Student: The target is a zinc finger DksA/TraR C4-type domain-containing protein from Chloroflexota, and the design is a 94-residue minibinder.

Target: MPKNYTELRQILQAKEQNLSHQLESIESRVLEEGVGYSNHMADAGSEVFEQGRNVGLRRQLTRSYEDVQRASKKFDDGTYGICESCGGIINTPRLEVLPAARYCITCATRLESRR

Starting design: SNEKNANALAVAYRAIELMEKGASPKQAKRMVKTLKFEAKGVDKPVRKHIRAIIRLIKAYGKTKDPKKAKKLVKKMKKALDKAIKEARKLEAQQ

Predicted starting complex, target first:
Amino acid sequence: MPKNYTELRQILQAKEQNLSHQLESIESRVLEEGVGYSNHMADAGSEVFEQGRNVGLRRQLTRSYEDVQRASKKFDDGTYGICESCGGIINTPRLEVLPAARYCITCATRLESRR
Amino acid sequence: SNEKNANALAVAYRAIELMEKGASPKQAKRMVKTLKFEAKGVDKPVRKHIRAIIRLIKAYGKTKDPKKAKKLVKKMKKALDKAIKEARKLEAQQ
């Protein structure tokens, strides 16, 4: 395993722990809002707006967490740094900035333009 | 953004590899165009070093001296390392 990859693995592990803590924090807020186990006492405008924001943040954090877990598992499989689309090598400067990158720059650009 | 920074750094890396293998003036000019495009979206601390790489590629395309060309490639690599450090610093602040 290249020396830079050892550092990147550690960065991903720290991100994973940080994201896990953030997700637990969001989960606790959702449980507190569910006191009484029903849809009591909706301050409809304010409460719905706040719940919508928390759902969006949870979704975003979940995607980030899954990406970090996917990247971390690649160190166990020996596939870290390999583009999931073309099988080519993701160059090191890209990984140093985006440790959870799934695609090389060529494939990432192509996939982005098809959205 | 970090994705834009990563894209520009990846393109800069490819450009430097091409120069190291012996790029023509036409190839150097093409890489300058591509890298200028990528630089538009990067954060200012990273862009500073990408612009330095662009200037070095332009000088590479004008020189006929192989020893000067090698020295320019070495400077490009140093500027890339600085750009990567800046991008990683910004990522850590998030």

How does the design sit on the target?

Tutor: All structures and effects here come from computation, not from experiment. The binder uses two helices. On helix 1, Ala6 lies against the target's Arg94, Val97 and Leu98, while Asn7, Ala10 and Arg14 hydrogen-bond to target Arg94, Asn91 and Thr106, respectively. Binder Tyr13 covers target Asn91 and Pro93.

On helix 4, Ile84 and Ala87 rest on the target's Pro93, Glu96 and Val97, and binder Arg88 and Glu91 form salt bridges. Each mutant is built from and compared with the reference, the best design so far.

Student: What does A10N+R88K do?

Tutor: It scores below the starting design. Binder Ala10 touches target Ile105 and bonds to Asn91 through the backbone, while binder Arg88 pairs with target Glu7 and Glu96. Asparagine adds polar bulk, and lysine offers fewer hydrogen bonds than arginine. The mutant has no dependable docked structure, though, and neither substitution can be singled out.

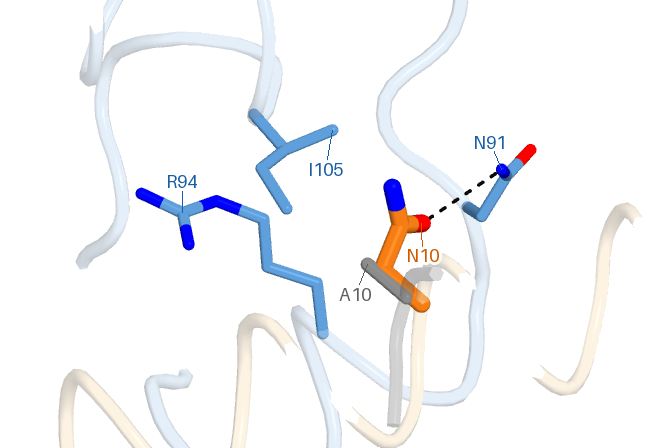
A10N beside target Asn91, Arg94 and Ile105, with the old side chain gray, the new one orange and the target's residues blue. Dashes in these pictures mark polar contacts in a single prediction; the text follows the consensus of the predictions, so the two can differ.

Student: And E3M+L9E, both on helix 1?

Tutor: The predicted effect is negative. Binder Glu3 leans on target Leu98, near the like-charged Glu112, and binder Leu9 grazes target Pro93 and Val97. A new charge beside that nonpolar patch may outweigh any relief of repulsion, but the mutant's placement is uncertain.

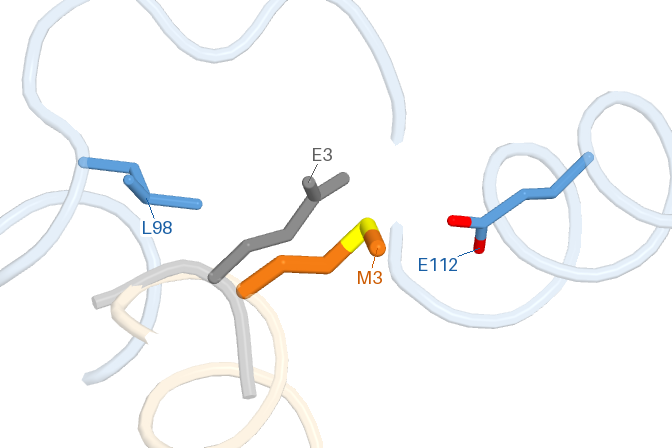
E3M laid onto the earlier design's pose, with target Leu98 and Glu112.

Student: How about Y13N+E91P?

Tutor: The calculation disfavors it. The binder gives up the ring over target Asn91 and Pro93, along with the carboxylate that pairs with target Lys15. Proline could also disturb the end of helix 4. Any of these might contribute, and the new contacts are unresolved.

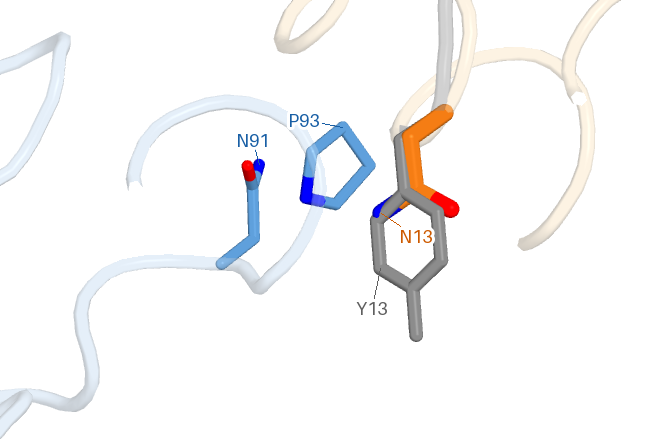
Y13N superimposed on the earlier design's pose, with target Asn91 and Pro93.

Student: What happens with A10I alone?

Tutor: It is predicted to bind more weakly. No convincing complex emerges, but alanine sits close to target Asn91 and Ile105, so I infer that a branched side chain is too large there. Crowding would also fit the earlier mutant containing asparagine at this position.

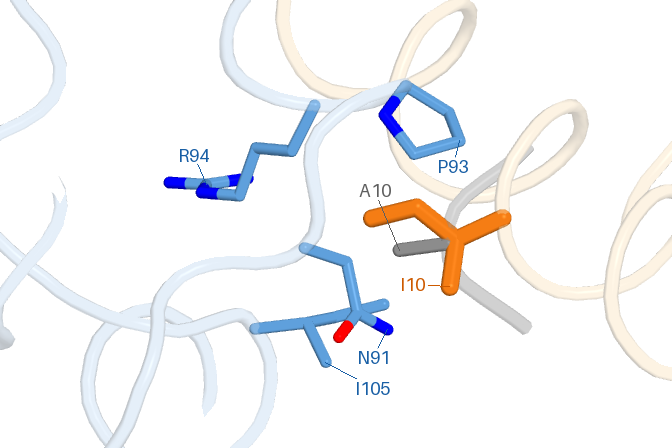
A10I among target Asn91, Pro93, Arg94 and Ile105.

Student: What about its neighbor, V11Y?

Tutor: That scores far above the starting design and becomes the reference. Binder Val11 has no consistent contact with the target, whereas tyrosine reaches from helix 1 to lie against target Ile105 and hydrogen-bond to Thr109. A long aromatic side chain with a hydroxyl tip seems well suited to a target helix that presents nonpolar and polar groups one turn apart.

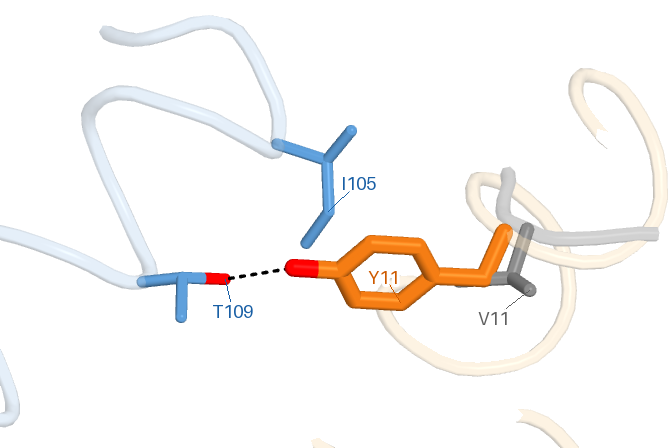
V11Y with target Ile105 and Thr109.

Student: With Tyr11 in the binder, what does R14Q do?

Tutor: It is computed to be about neutral and is not kept. Arginine's hydrogen bond to target Thr106 gives way to a glutamine that only skims Asn91, Ile105 and Thr106. That bond appears dispensable.

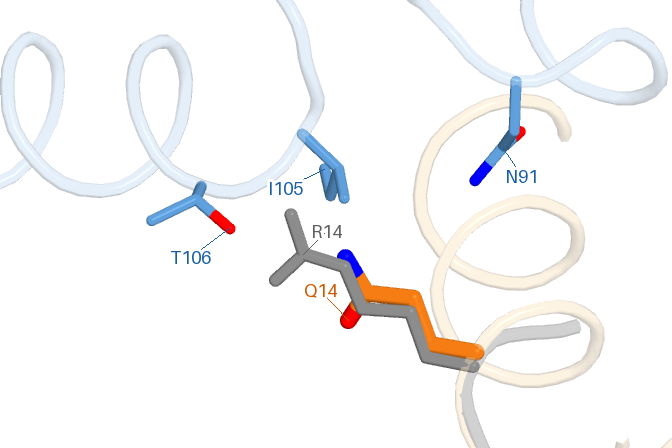
R14Q with target Asn91, Ile105 and Thr106.

Student: And I84L+E91W, on helix 4?

Tutor: This mutant scores far below the reference. Binder Ile84 fits against target Pro93 and Glu96, and leucine branches differently despite its equal size. Tryptophan replaces the charged partner of target Lys15 with a bulky ring. Without a reliable model of the complex, I cannot say which matters more.

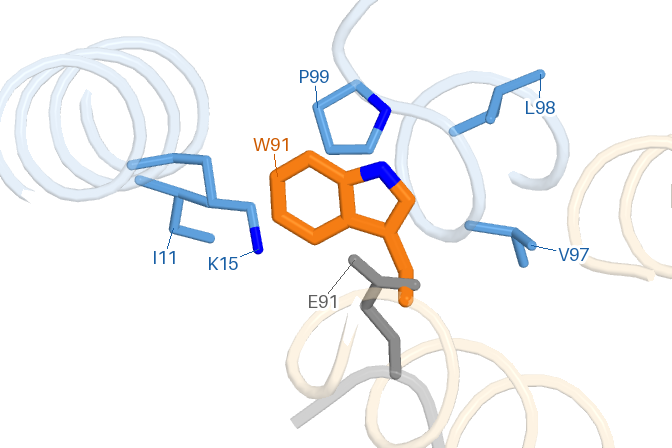
E91W with target Ile11, Lys15, Val97, Leu98 and Pro99.

Student: What about the combination Y13R+I84L?

Tutor: It is computed to be strongly unfavorable. Binder Tyr13 and Ile84 both contact target Pro93, from different helices. Exchanging the ring for a flexible, charged chain while reshaping the isoleucine may spoil that shared fit, although where the mutant sits is unclear.

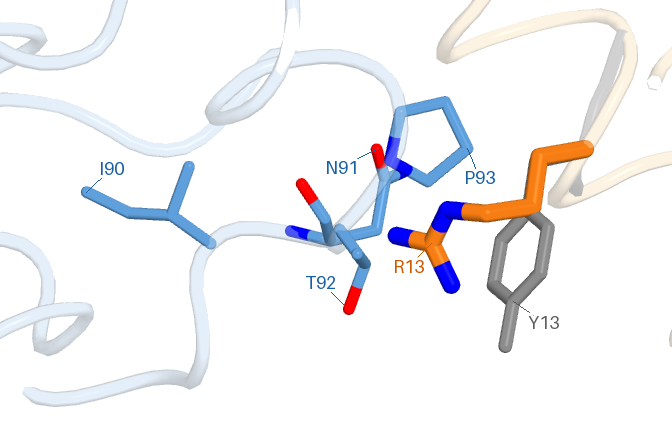
Y13R laid onto the earlier design's pose, with target Ile90, Asn91, Thr92 and Pro93.

Student: How does R14H fare?

Tutor: Much weaker binding is predicted, with no well-defined docking. Losing the bond to target Thr106 is an inadequate explanation, because glutamine loses it at no evident cost. Perhaps the rigid histidine ring fits poorly where flexible chains are tolerated, but the contacts do not settle it.

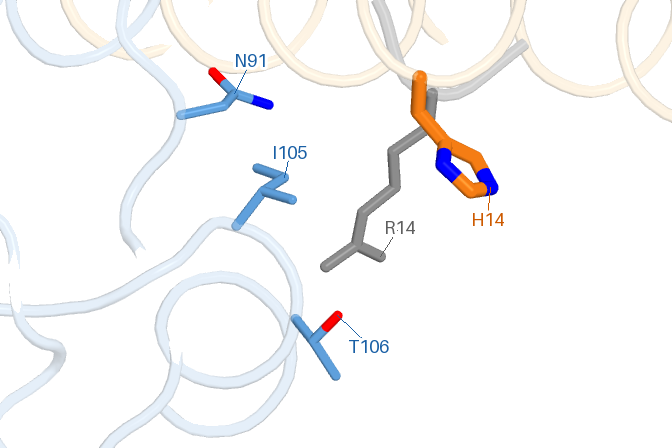
R14H with target Asn91, Ile105 and Thr106.

Student: And A10I+Y13Q?

Tutor: The predicted effect is large and negative. In the reference, binder Ala10 nestles among target Asn91, Arg94 and Ile105, and binder Tyr13 covers target Asn91 and Pro93. The mutant cannot be placed with confidence. A10I is already disfavored alone, so the cost of losing the ring remains unknown.

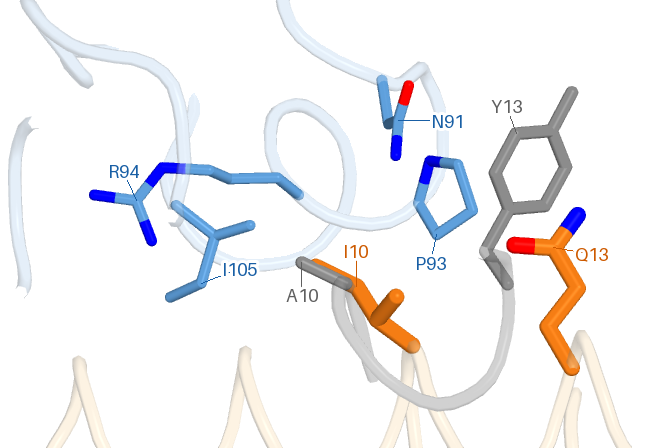
A10I+Y13Q with target Asn91, Pro93, Arg94 and Ile105.

Student: What does L80K do?

Tutor: The calculation strongly disfavors it. Leu80, on binder helix 4, only brushes target Pro93, and the mutant yields no trustworthy arrangement, so the contacts explain little. Leucine may support the binder's own helix packing, or a charge may be unwelcome near the proline.

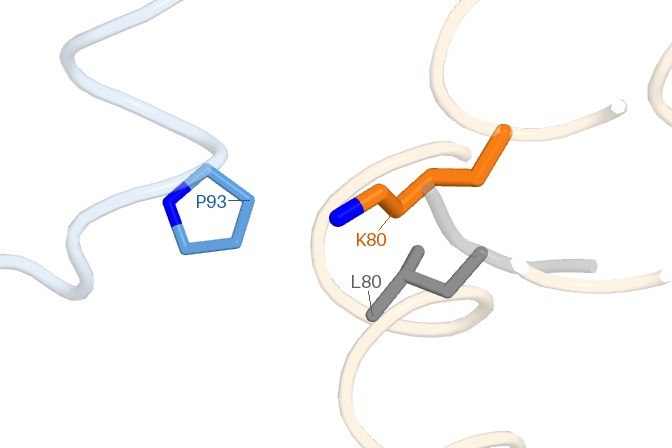
L80K with target Pro93.

Student: What about Y13H+I84F?

Tutor: It scores far below the reference. Two binder side chains around target Pro93 change together, one to a smaller, more polar ring and the other to a bulky aromatic group. A shape mismatch is plausible, but the binding geometry is too uncertain to show one.

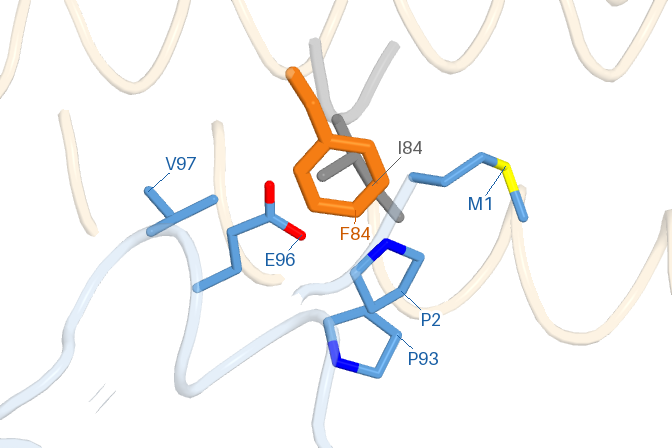
I84F with target Met1, Pro2, Pro93, Glu96 and Val97.

Student: And K4R+R14Q?

Tutor: This mutant is predicted to bind more tightly, and both substitutions join V11Y in the reference. Binder Lys4 has no steady partner, but arginine there forms a salt bridge from helix 1 to target Glu112. Binder Gln14 again trades the bond to target Thr106 for glancing contacts. Since R14Q alone is neutral, the gain probably comes from arginine, whose long reach and flat guanidinium group suit a carboxylate.

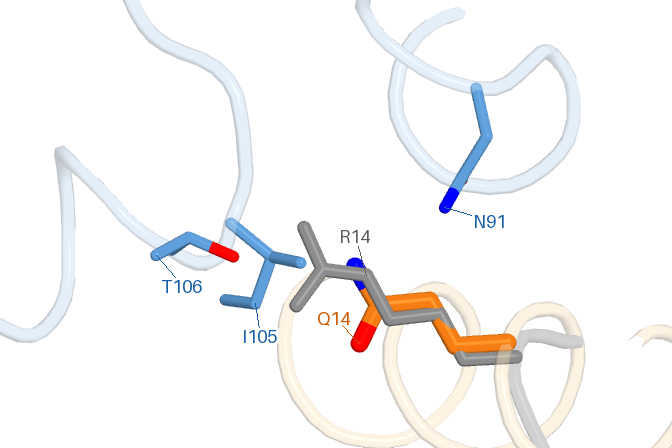
R14Q beside target Asn91, Ile105 and Thr106.

Student: What comes of N2Q+L9V?

Tutor: The predicted effect is positive, making this the new reference. On helix 1, Val9 settles against target Pro93 and Val97, which leucine only grazes. Other contacts loosen: binder Asn2 rests on target Val97, whereas Gln2 hardly reaches it or Leu98. Binder Glu3 and Ala6 also lose their packing against target Leu98 and Arg94, respectively. The compact valine may fit the nonpolar patch well enough to compensate, but neither substitution is tested alone.

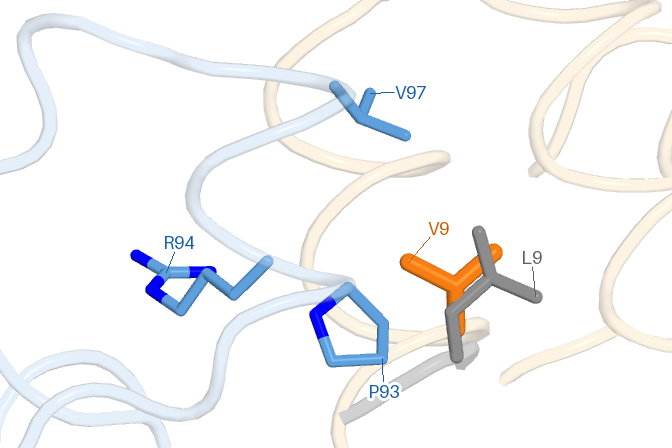
L9V with target Pro93, Arg94 and Val97.

Student: How about N5S?

Tutor: It scores about level with the reference, so the binder keeps Asn5. Both small polar side chains make only faint contact with target Val97, which suggests a peripheral position.

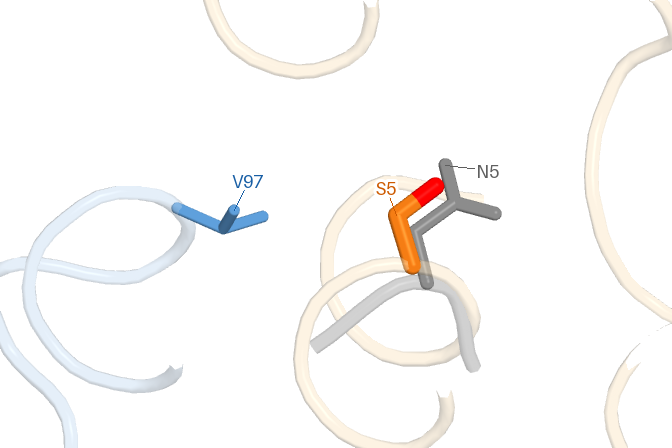
N5S with target Val97.

Student: And E3Q+I84N?

Tutor: It is computed to be highly unfavorable. Binder Glu3 only skirts target Arg94 and Leu98, while its replacement hydrogen-bonds to target Glu112. Binder Asn84 gains a hydrogen bond too, with target Glu96, but loses isoleucine's packing against Pro93 and Glu96.

Elsewhere, binder Arg88 loses its salt bridge to target Glu96 and leans on Val97, which binder Val9 no longer covers. The new hydrogen bonds apparently fail to repay the lost packing and charge pairing, though the two substitutions cannot be separated.

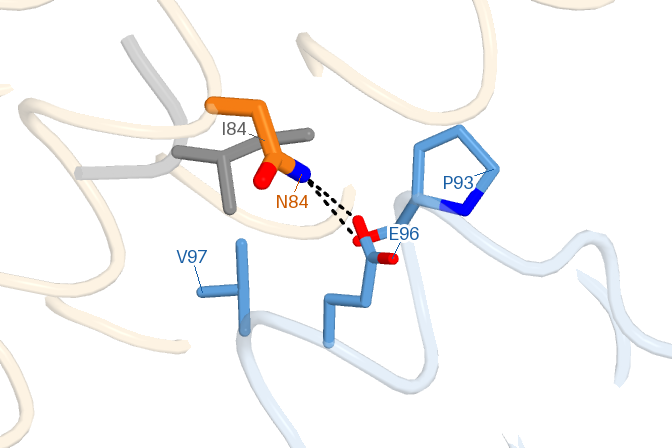
I84N with target Pro93, Glu96 and Val97.

Student: Which design comes out best overall?

Tutor: The one carrying N2Q+K4R+L9V+V11Y+R14Q. It scores far above the start, and its interface is predicted with confidence.

Final design: SQERNANAVAYAYQAIELMEKGASPKQAKRMVKTLKFEAKGVDKPVRKHIRAIIRLIKAYGKTKDPKKAKKLVKKMKKALDKAIKEARKLEAQQ

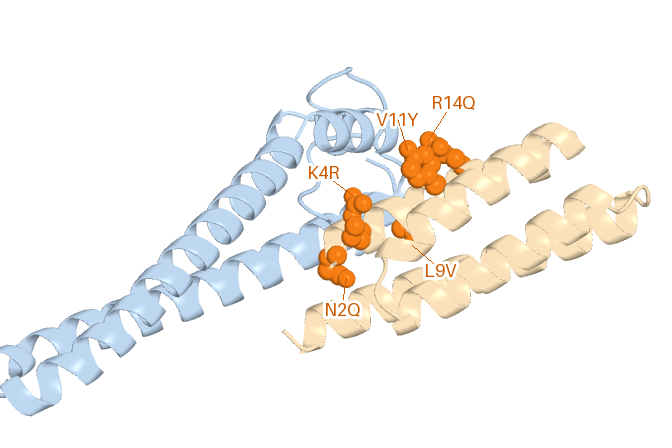
The whole final complex, with the target pale blue, the binder pale orange and side chains that differ from the start as orange spheres.

Student: So what does this target want from a binder?

Tutor: The predictions favor compact nonpolar side chains at the center, with binder Ala6, Val9, Ile84 and Ala87 covering the target's stretch from Pro93 to Leu98. Alongside, binder Ala10 stays small near target Asn91, binder Asn7 hydrogen-bonds to target Arg94, and binder Tyr13 lays a ring over target Pro93.

The clearest gain comes from tyrosine at binder position 11, reaching target Ile105 and Thr109. Around this patch, the favored design matches charges: its Arg4 with target Glu112, its Arg88 with target Glu7 and Glu96, and its Glu91 with target Lys15.

In the binder, the calculation accepts arginine or glutamine at position 14 but argues against histidine there, bulk at 10 and lysine at 80. Every mutant replacing Tyr13 or Ile84 is also disfavored, though always with a second substitution present, so keeping both is the cautious choice.